Designing a minibinder against a Halosimplex PemK/MazF family toxin

The surface our binder covers is a largely hydrophobic stretch of strands, loops and a helix on a type II toxin-antitoxin system PemK/MazF family toxin from Halosimplex. All structures and effects here come from computation, not from experiment.

The target sequence is: MSEHLRCEVVTHPAIFQSYNRPYVIVSQSANPDYPDQQIALGISTTNAQDSIPISADDWEVGQLSKQSYIVPRYPTVLSATNINHTVGALSQQVVDEAVEALSETIGYS

The starting binder, 66 residues long, is: SMYEEMLAYQHRLYLLLFSMIAKDLEKKDPEKAKRVREKIRELPALGSKDPKAMGKIVEQIKSLLQ

Predicted complex (target, then binder):
């Protein structure tokens, strides 16, 4: 039905849980083997050491009610059919920063 | 079982995550991206029922990304 794009912030159930939480989509498109699924990073109100704070200027559209942080070290798979709603969208710049942080975590084997 | 579901999720996560990274890498270093994509193809062939072999493939991909 609707296509979800990179930088969109959506709510989706947490892995193996029944409650929804916000995620930012970081993959450009779905994988052809899993056409409704994309990679996302969780968004938390807890500021861990490796988290990226979301400032007001980082929102292209929308907002979250509390100060929030992108958590790049735990990527997750979202299914488009399980997305509850779209919160808004973050700037390409902050999403690129988050993906760079994710890539650095993977690169340190 | 829940354990088998977690392994299947991990397999899908690695496949999708590394495919995204390889696609992003294509612009910067297409030869490395090609080698990474070739290694990623071993994940679907393996399936999720051998976590040690899956882990070995994941470490090999990480090594290629360095």
């Amino acid at each position: 039905m609707s296509e979800h794009l990179r930088c969109e912030v959506v709510t989706h159930p947490a892995i193996f849980q029944s409650y929804n939480r916000p995620y930012v989509i970081v993959s450009q498109s779905a994988n052809p083997d899993y056409p409704d699924q994309q990679i996302a990073l969780g968004i938390s109100t807890t500021n861990a050491q490796d988290s990226i704070p979301i400032s007001a200027d980082d929102w292209e559209v929308g907002q979250l009610s509390k100060q929030s942080y992108i958590v790049p070290r735990y990527p997750t798979v979202l299914s488009a059919t399980n997305i509850n709603h779209t919160v808004g969208a973050l700037s390409q710049q902050v999403v690129d920063e988050a993906v760079e942080a994710l890539s650095e975590t993977i690169g340190y084997s | 079982s829940m354990y088998e579901e977690m392994l299947a999720y991990q397999h899908r996560l690695y496949l999708l995550l590394f495919s995204m990274i390889a696609k992003d890498l294509e612009k910067k270093d297409p030869e490395k991206a090609k080698r990474v994509r070739e290694k990623i193809r071993e994940l679907p062939a393996l399936g999720s029922k051998d976590p040690k072999a899956m882990g070995k493939i994941v470490e090999q991909i990480k090594s290629l990304l360095q």

The binder lays its first helix across this surface, from target Ile15 and Phe16, past Val77, Tyr34 and Ile39, to Ile106. Each design is built on and compared with the best so far, which we call the template. Substitutions are always in the binder.

We begin with glutamine 66 to tyrosine, at the binder's tail, which rests on target Gly107. This change is predicted to decrease affinity sharply. No reliable binding pose emerges, perhaps because a ring is hard to fit so close to the target's backbone.

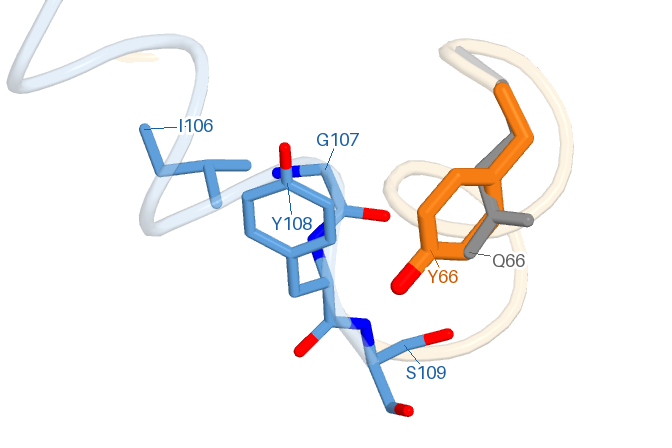
Glutamine 66 to tyrosine, overlaid on the earlier pose near target Gly107, with the old side chain gray, the new one orange and target residues blue. In every panel, a dashed line is a polar contact in that particular model; the text follows the consensus of the predictions, so the two can differ.

Next is leucine 16 to valine, in the first helix, where leucine touches target Asn31, Tyr34, Ile39 and Val77. The modelled interface is plausibly far less stable. The binder cannot be placed with confidence; valine is shorter and may fail to span this patch.

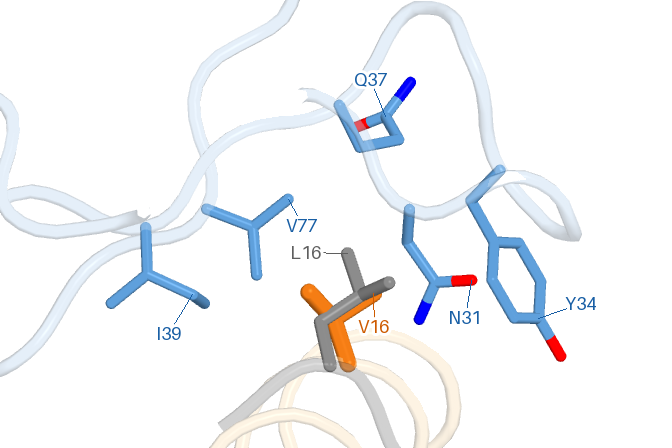
Leucine 16 to valine, with target Asn31, Tyr34, Ile39 and Val77.

Now we combine isoleucine 21 to phenylalanine, lysine 28 to arginine and proline 44 to lysine. Ile21 touches target Ile106, Lys28 grazes target Glu100, and Pro44, in the second helix, has no lasting contact. Should the binder carry all three, its predicted affinity will rise, so this becomes the template. Phe21 spreads over target Val99, Leu102, Ser103 and Ile106, Lys44 forms a salt bridge with target Asp33, and Arg28 has no steady partner here. Binder Ser19 also gains a hydrogen bond to target Asn31. Broader packing and charge pairing could both help, but we cannot apportion the credit.

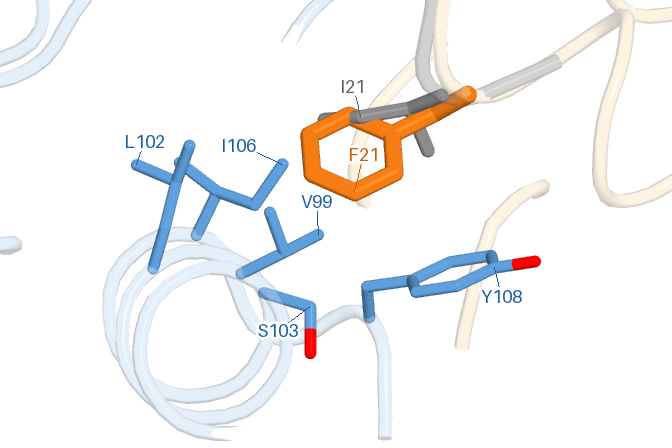
Isoleucine 21 to phenylalanine, with target Val99, Leu102, Ser103 and Ile106.

Consider tyrosine 9 to leucine. This first-helix tyrosine lies against target Ile15 and Val77, and hydrogen bonds to Thr76 and the Val77 backbone. For this variant, the interface is computed to bind worse. Leucine keeps only Ile15, and the lost polar contacts probably outweigh the packing that binder Leu17 and Phe18 gain on the target's helix.

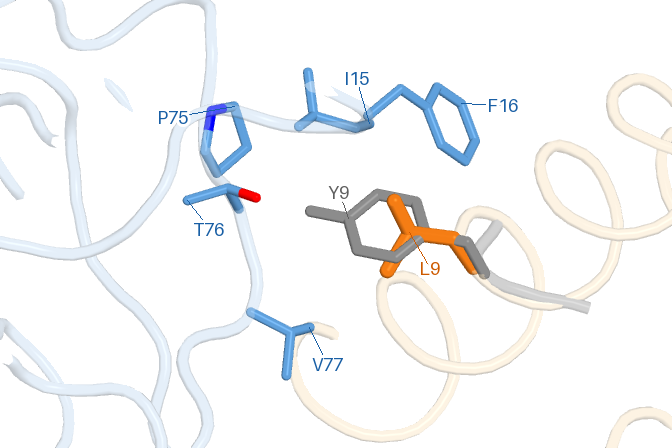
Tyrosine 9 to leucine, with target Ile15, Thr76 and Val77.

Another design joins phenylalanine 21 to leucine, arginine 28 to phenylalanine and lysine 62 to arginine. Phe21 covers the target's helix, Arg28 is unpaired, and Lys62, in the third helix, brushes target Ile106. One would expect this variant to bind far more weakly than the template. Its pose is uncertain. Losing the ring at 21 may matter, though any of the three could be responsible.

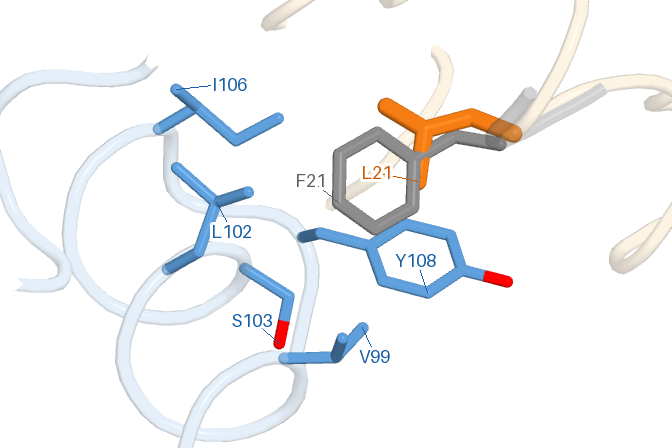
Phenylalanine 21 to leucine, overlaid on the earlier pose near target Leu102 and Ile106.

With tyrosine 9 to glutamate, we again replace the ring that meets target Ile15, Thr76 and Val77. Predicted binding weakens greatly, and no dependable pose remains. Glutamate can accept hydrogen bonds, but burying its charge among hydrophobic groups is likely to be costly.

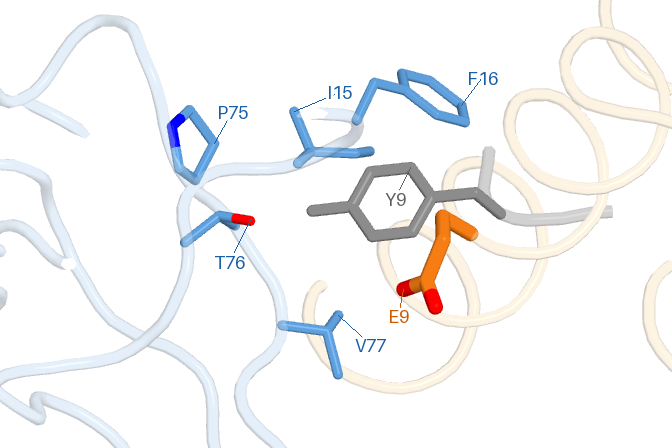
Tyrosine 9 to glutamate, with target Ile15, Thr76 and Val77.

One helical turn along comes leucine 13 to isoleucine, where leucine sits on target Pro75, Thr76 and Val77. The change decreases predicted affinity. Isoleucine keeps Pro75 and Val77 but loses Thr76, suggesting that branching next to the backbone gives a poorer fit.

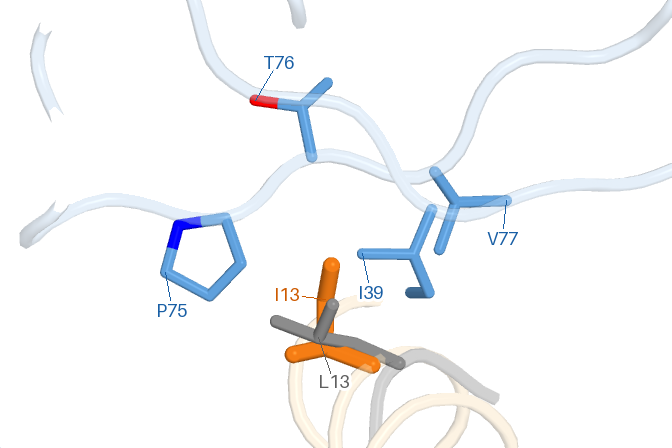
Leucine 13 to isoleucine, with target Pro75, Thr76 and Val77.

We then group leucine 13 to arginine, leucine 25 to tyrosine and leucine 65 to tyrosine. Leu13 occupies that same patch, Leu25 has no persistent target contact, and Leu65 just reaches target Ile106. The modelled interface is plausibly much less stable, with no convincing pose. A buried charge at 13 is one suspect, but the tyrosines could also disturb packing.

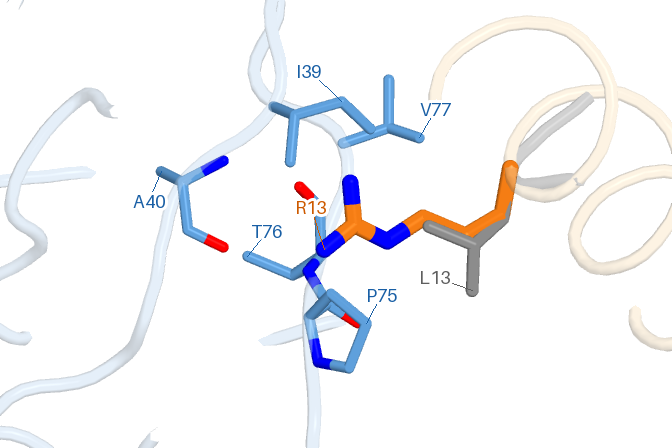
Leucine 13 to arginine, overlaid on the earlier pose near target Pro75, Thr76 and Val77.

Take tyrosine 9 to histidine, at the position touching target Ile15, Thr76 and Val77. Should the binder carry it, its computed affinity will rise, and we adopt it as the template. Histidine gives up Val77 but retains the Ile15 packing and the Thr76 hydrogen bond. Elsewhere, binder Arg12 picks up target Val77, Leu17 reaches target Leu102, and Leu25 makes a backbone hydrogen bond with target Tyr108, while Lys23 loses its bond to target Ser29. A compact, largely neutral polar ring may keep the useful bond while letting the helix settle better.

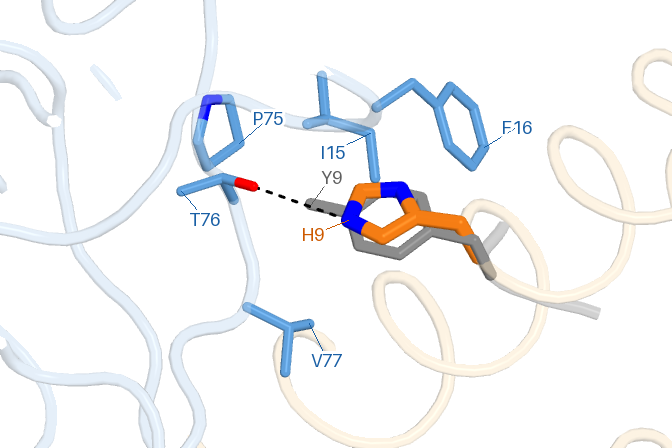
Tyrosine 9 to histidine, with target Ile15, Thr76 and Val77.

Now come leucine 16 to glutamine, leucine 17 to valine and aspartate 24 to glutamine. Leu16 fills the patch around target Tyr34, Leu17 touches target Ile39 and Leu102, and Asp24 lies against and hydrogen bonds to target Tyr108. This interface is predicted to bind far worse. No pose is trustworthy; weaker hydrophobic packing is a reasonable guess, though the substitutions are not separated.

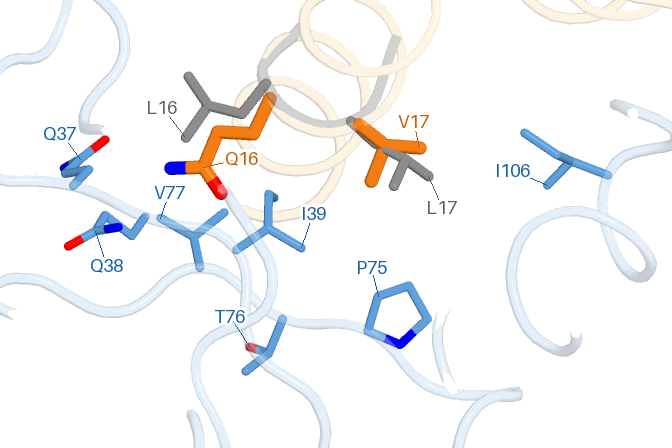
Leucine 16 to glutamine and leucine 17 to valine, overlaid on the earlier pose near target Ile39, Pro75 and Val77.

The next design has glutamate 5 to valine, methionine 6 to valine and phenylalanine 21 to leucine. Glu5 and Met6 both touch target Phe16, while Phe21 now meets target Leu102, Ser103, Ile106 and Tyr108. One would expect much weaker binding than the template's. The binder's position becomes unclear, possibly because smaller side chains loosen both ends of the contact.

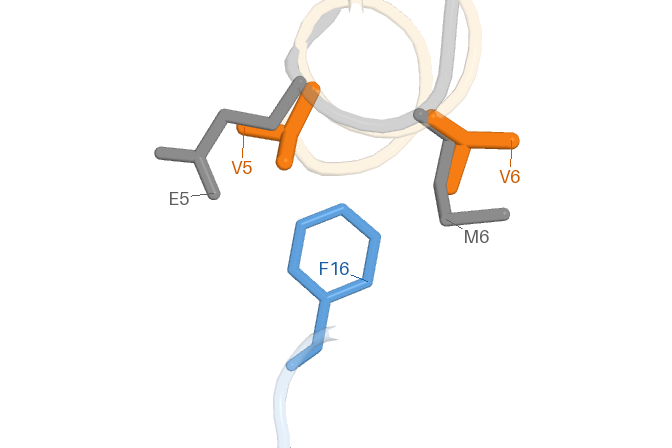
Glutamate 5 to valine and methionine 6 to valine, overlaid on the earlier pose near target Phe16.

Turn to phenylalanine 18 to methionine, where the first-helix ring leans on target Ile106. With this substitution, computed binding weakens. Methionine only skims Ile106, and binder Leu17 loses target Leu102, so the rigid ring may support the packing around it.

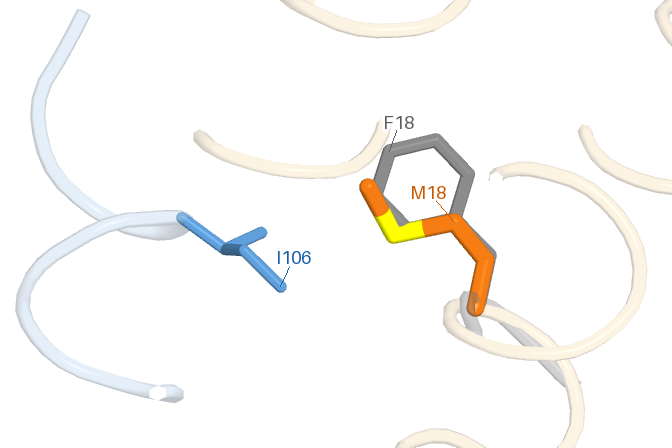
Phenylalanine 18 to methionine, with target Ile106.

Then we have histidine 9 to isoleucine, replacing the residue that touches target Ile15 and bonds to Thr76. The change greatly decreases predicted affinity. Isoleucine keeps Ile15 but cannot form the hydrogen bond, and binder Lys62 loses target Ile106. As with leucine, hydrophobic contact alone seems insufficient here.

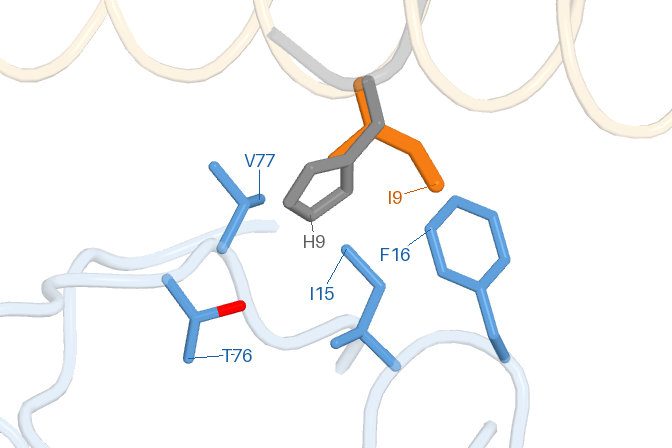
Histidine 9 to isoleucine, with target Ile15 and Thr76.

Leucine 16 to isoleucine revisits the contact with target Asn31, Tyr34, Ile39 and Val77. The modelled interface is plausibly far less stable. Isoleucine misses Asn31, while binder Arg12 loses target Val77 and Leu17 loses target Leu102. Since isoleucine matches leucine in size and, like valine, branches beside the backbone, shape is the likely problem.

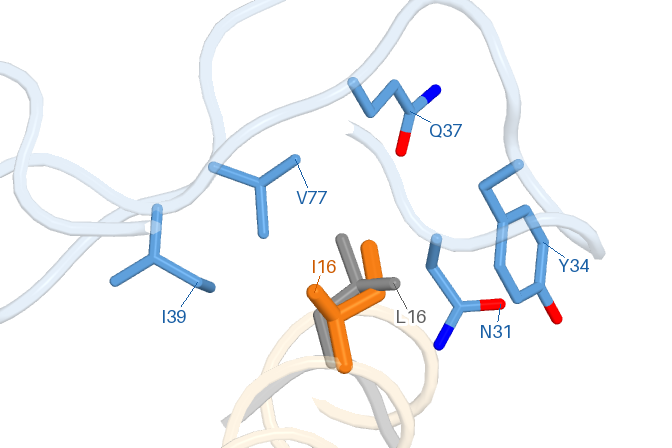
Leucine 16 to isoleucine, with target Asn31, Tyr34, Ile39 and Val77.

At the interface's edge we try lysine 23 to aspartate, where lysine only glances off target Ser29. Should the binder carry it, its predicted affinity will rise, making this the template. Aspartate has no consistent target partner, so the contacts do not explain the gain.

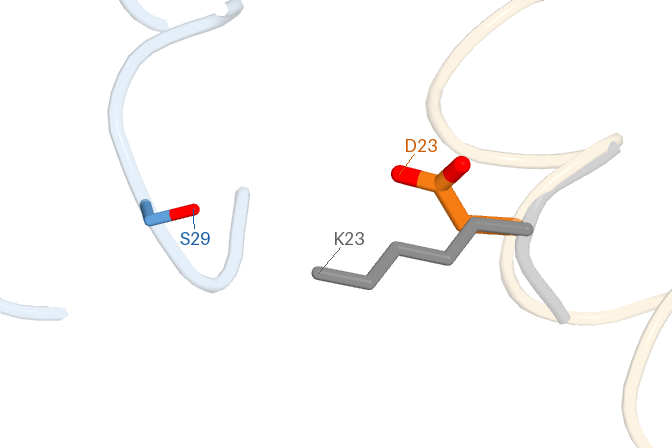
Lysine 23 to aspartate, with target Ser29.

We next combine leucine 16 to methionine, leucine 65 to tyrosine and glutamine 66 to tyrosine. Leu16 holds its usual patch, Leu65 now touches target Tyr108, and Gln66 rests on target Gly107. This interface is computed to bind much worse and has no reliable pose. Tyr66 was already unfavorable alone, so we cannot judge methionine from this.

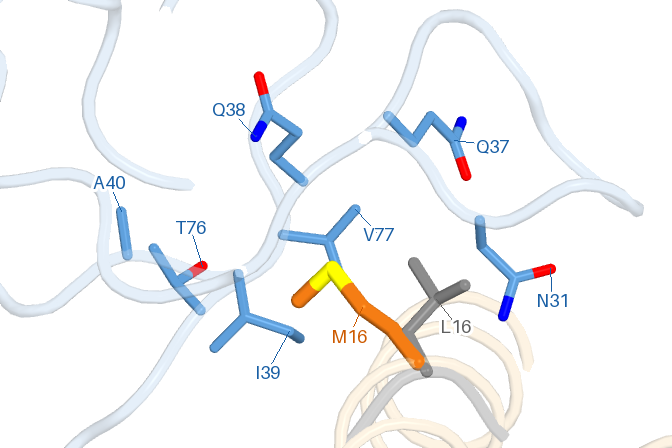
Leucine 16 to methionine, overlaid on the earlier pose near target Asn31, Ile39 and Val77.

Leucine 17 to aspartate alters a side chain lying against target Ile39. One would expect this variant to bind far more weakly than the template. It finds no dependable placement, probably because a short, charged group both removes hydrophobic packing and resists burial.

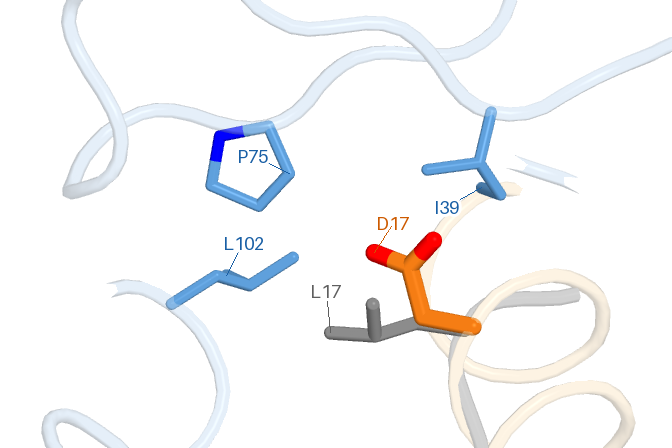
Leucine 17 to aspartate, overlaid on the earlier pose near target Ile39, Pro75 and Leu102.

The best design overall therefore carries His9, Phe21, Asp23, Arg28 and Lys44. It has a confidently modelled interface and is predicted to bind far better than the starting binder.

Its sequence is: SMYEEMLAHQHRLYLLLFSMFADDLEKRDPEKAKRVREKIRELKALGSKDPKAMGKIVEQIKSLLQ

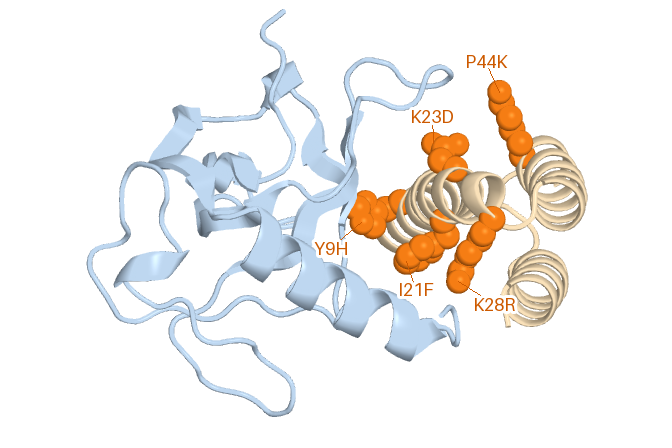
The final complex, with the target pale blue, the binder pale orange and side chains that differ from the start as orange spheres.

So what does this target want? The predictions favor a helix with a hydrophobic center: binder Leu13 on target Pro75, Thr76 and Val77, Leu16 among target Asn31, Tyr34, Ile39 and Val77, and Leu17 on target Ile39. At binder position 9 they favor a polar ring that hydrogen bonds to target Thr76, with histidine ahead of tyrosine. Toward the target's helix, they favor phenylalanine at 18 and probably at 21, although 21 was never changed alone.

Around this center, the best model has binder Met2, Glu5 and Met6 on target Phe16, Arg12 bonded to target Gln37, and Lys44 paired with target Asp33. Binder Asp24, Leu25 and Arg28 all hydrogen bond to target Tyr108, though none of these peripheral contacts was tested alone. Aspartate is preferred to lysine at 23, for reasons that remain unclear.

The predictions argue against isoleucine at 13 or 16, valine at 16, aliphatic side chains at 9, negative charge at 9 or 17, and tyrosine at 66. In the center of this interface, the shape of a side chain appears to matter as well as its hydrophobicity.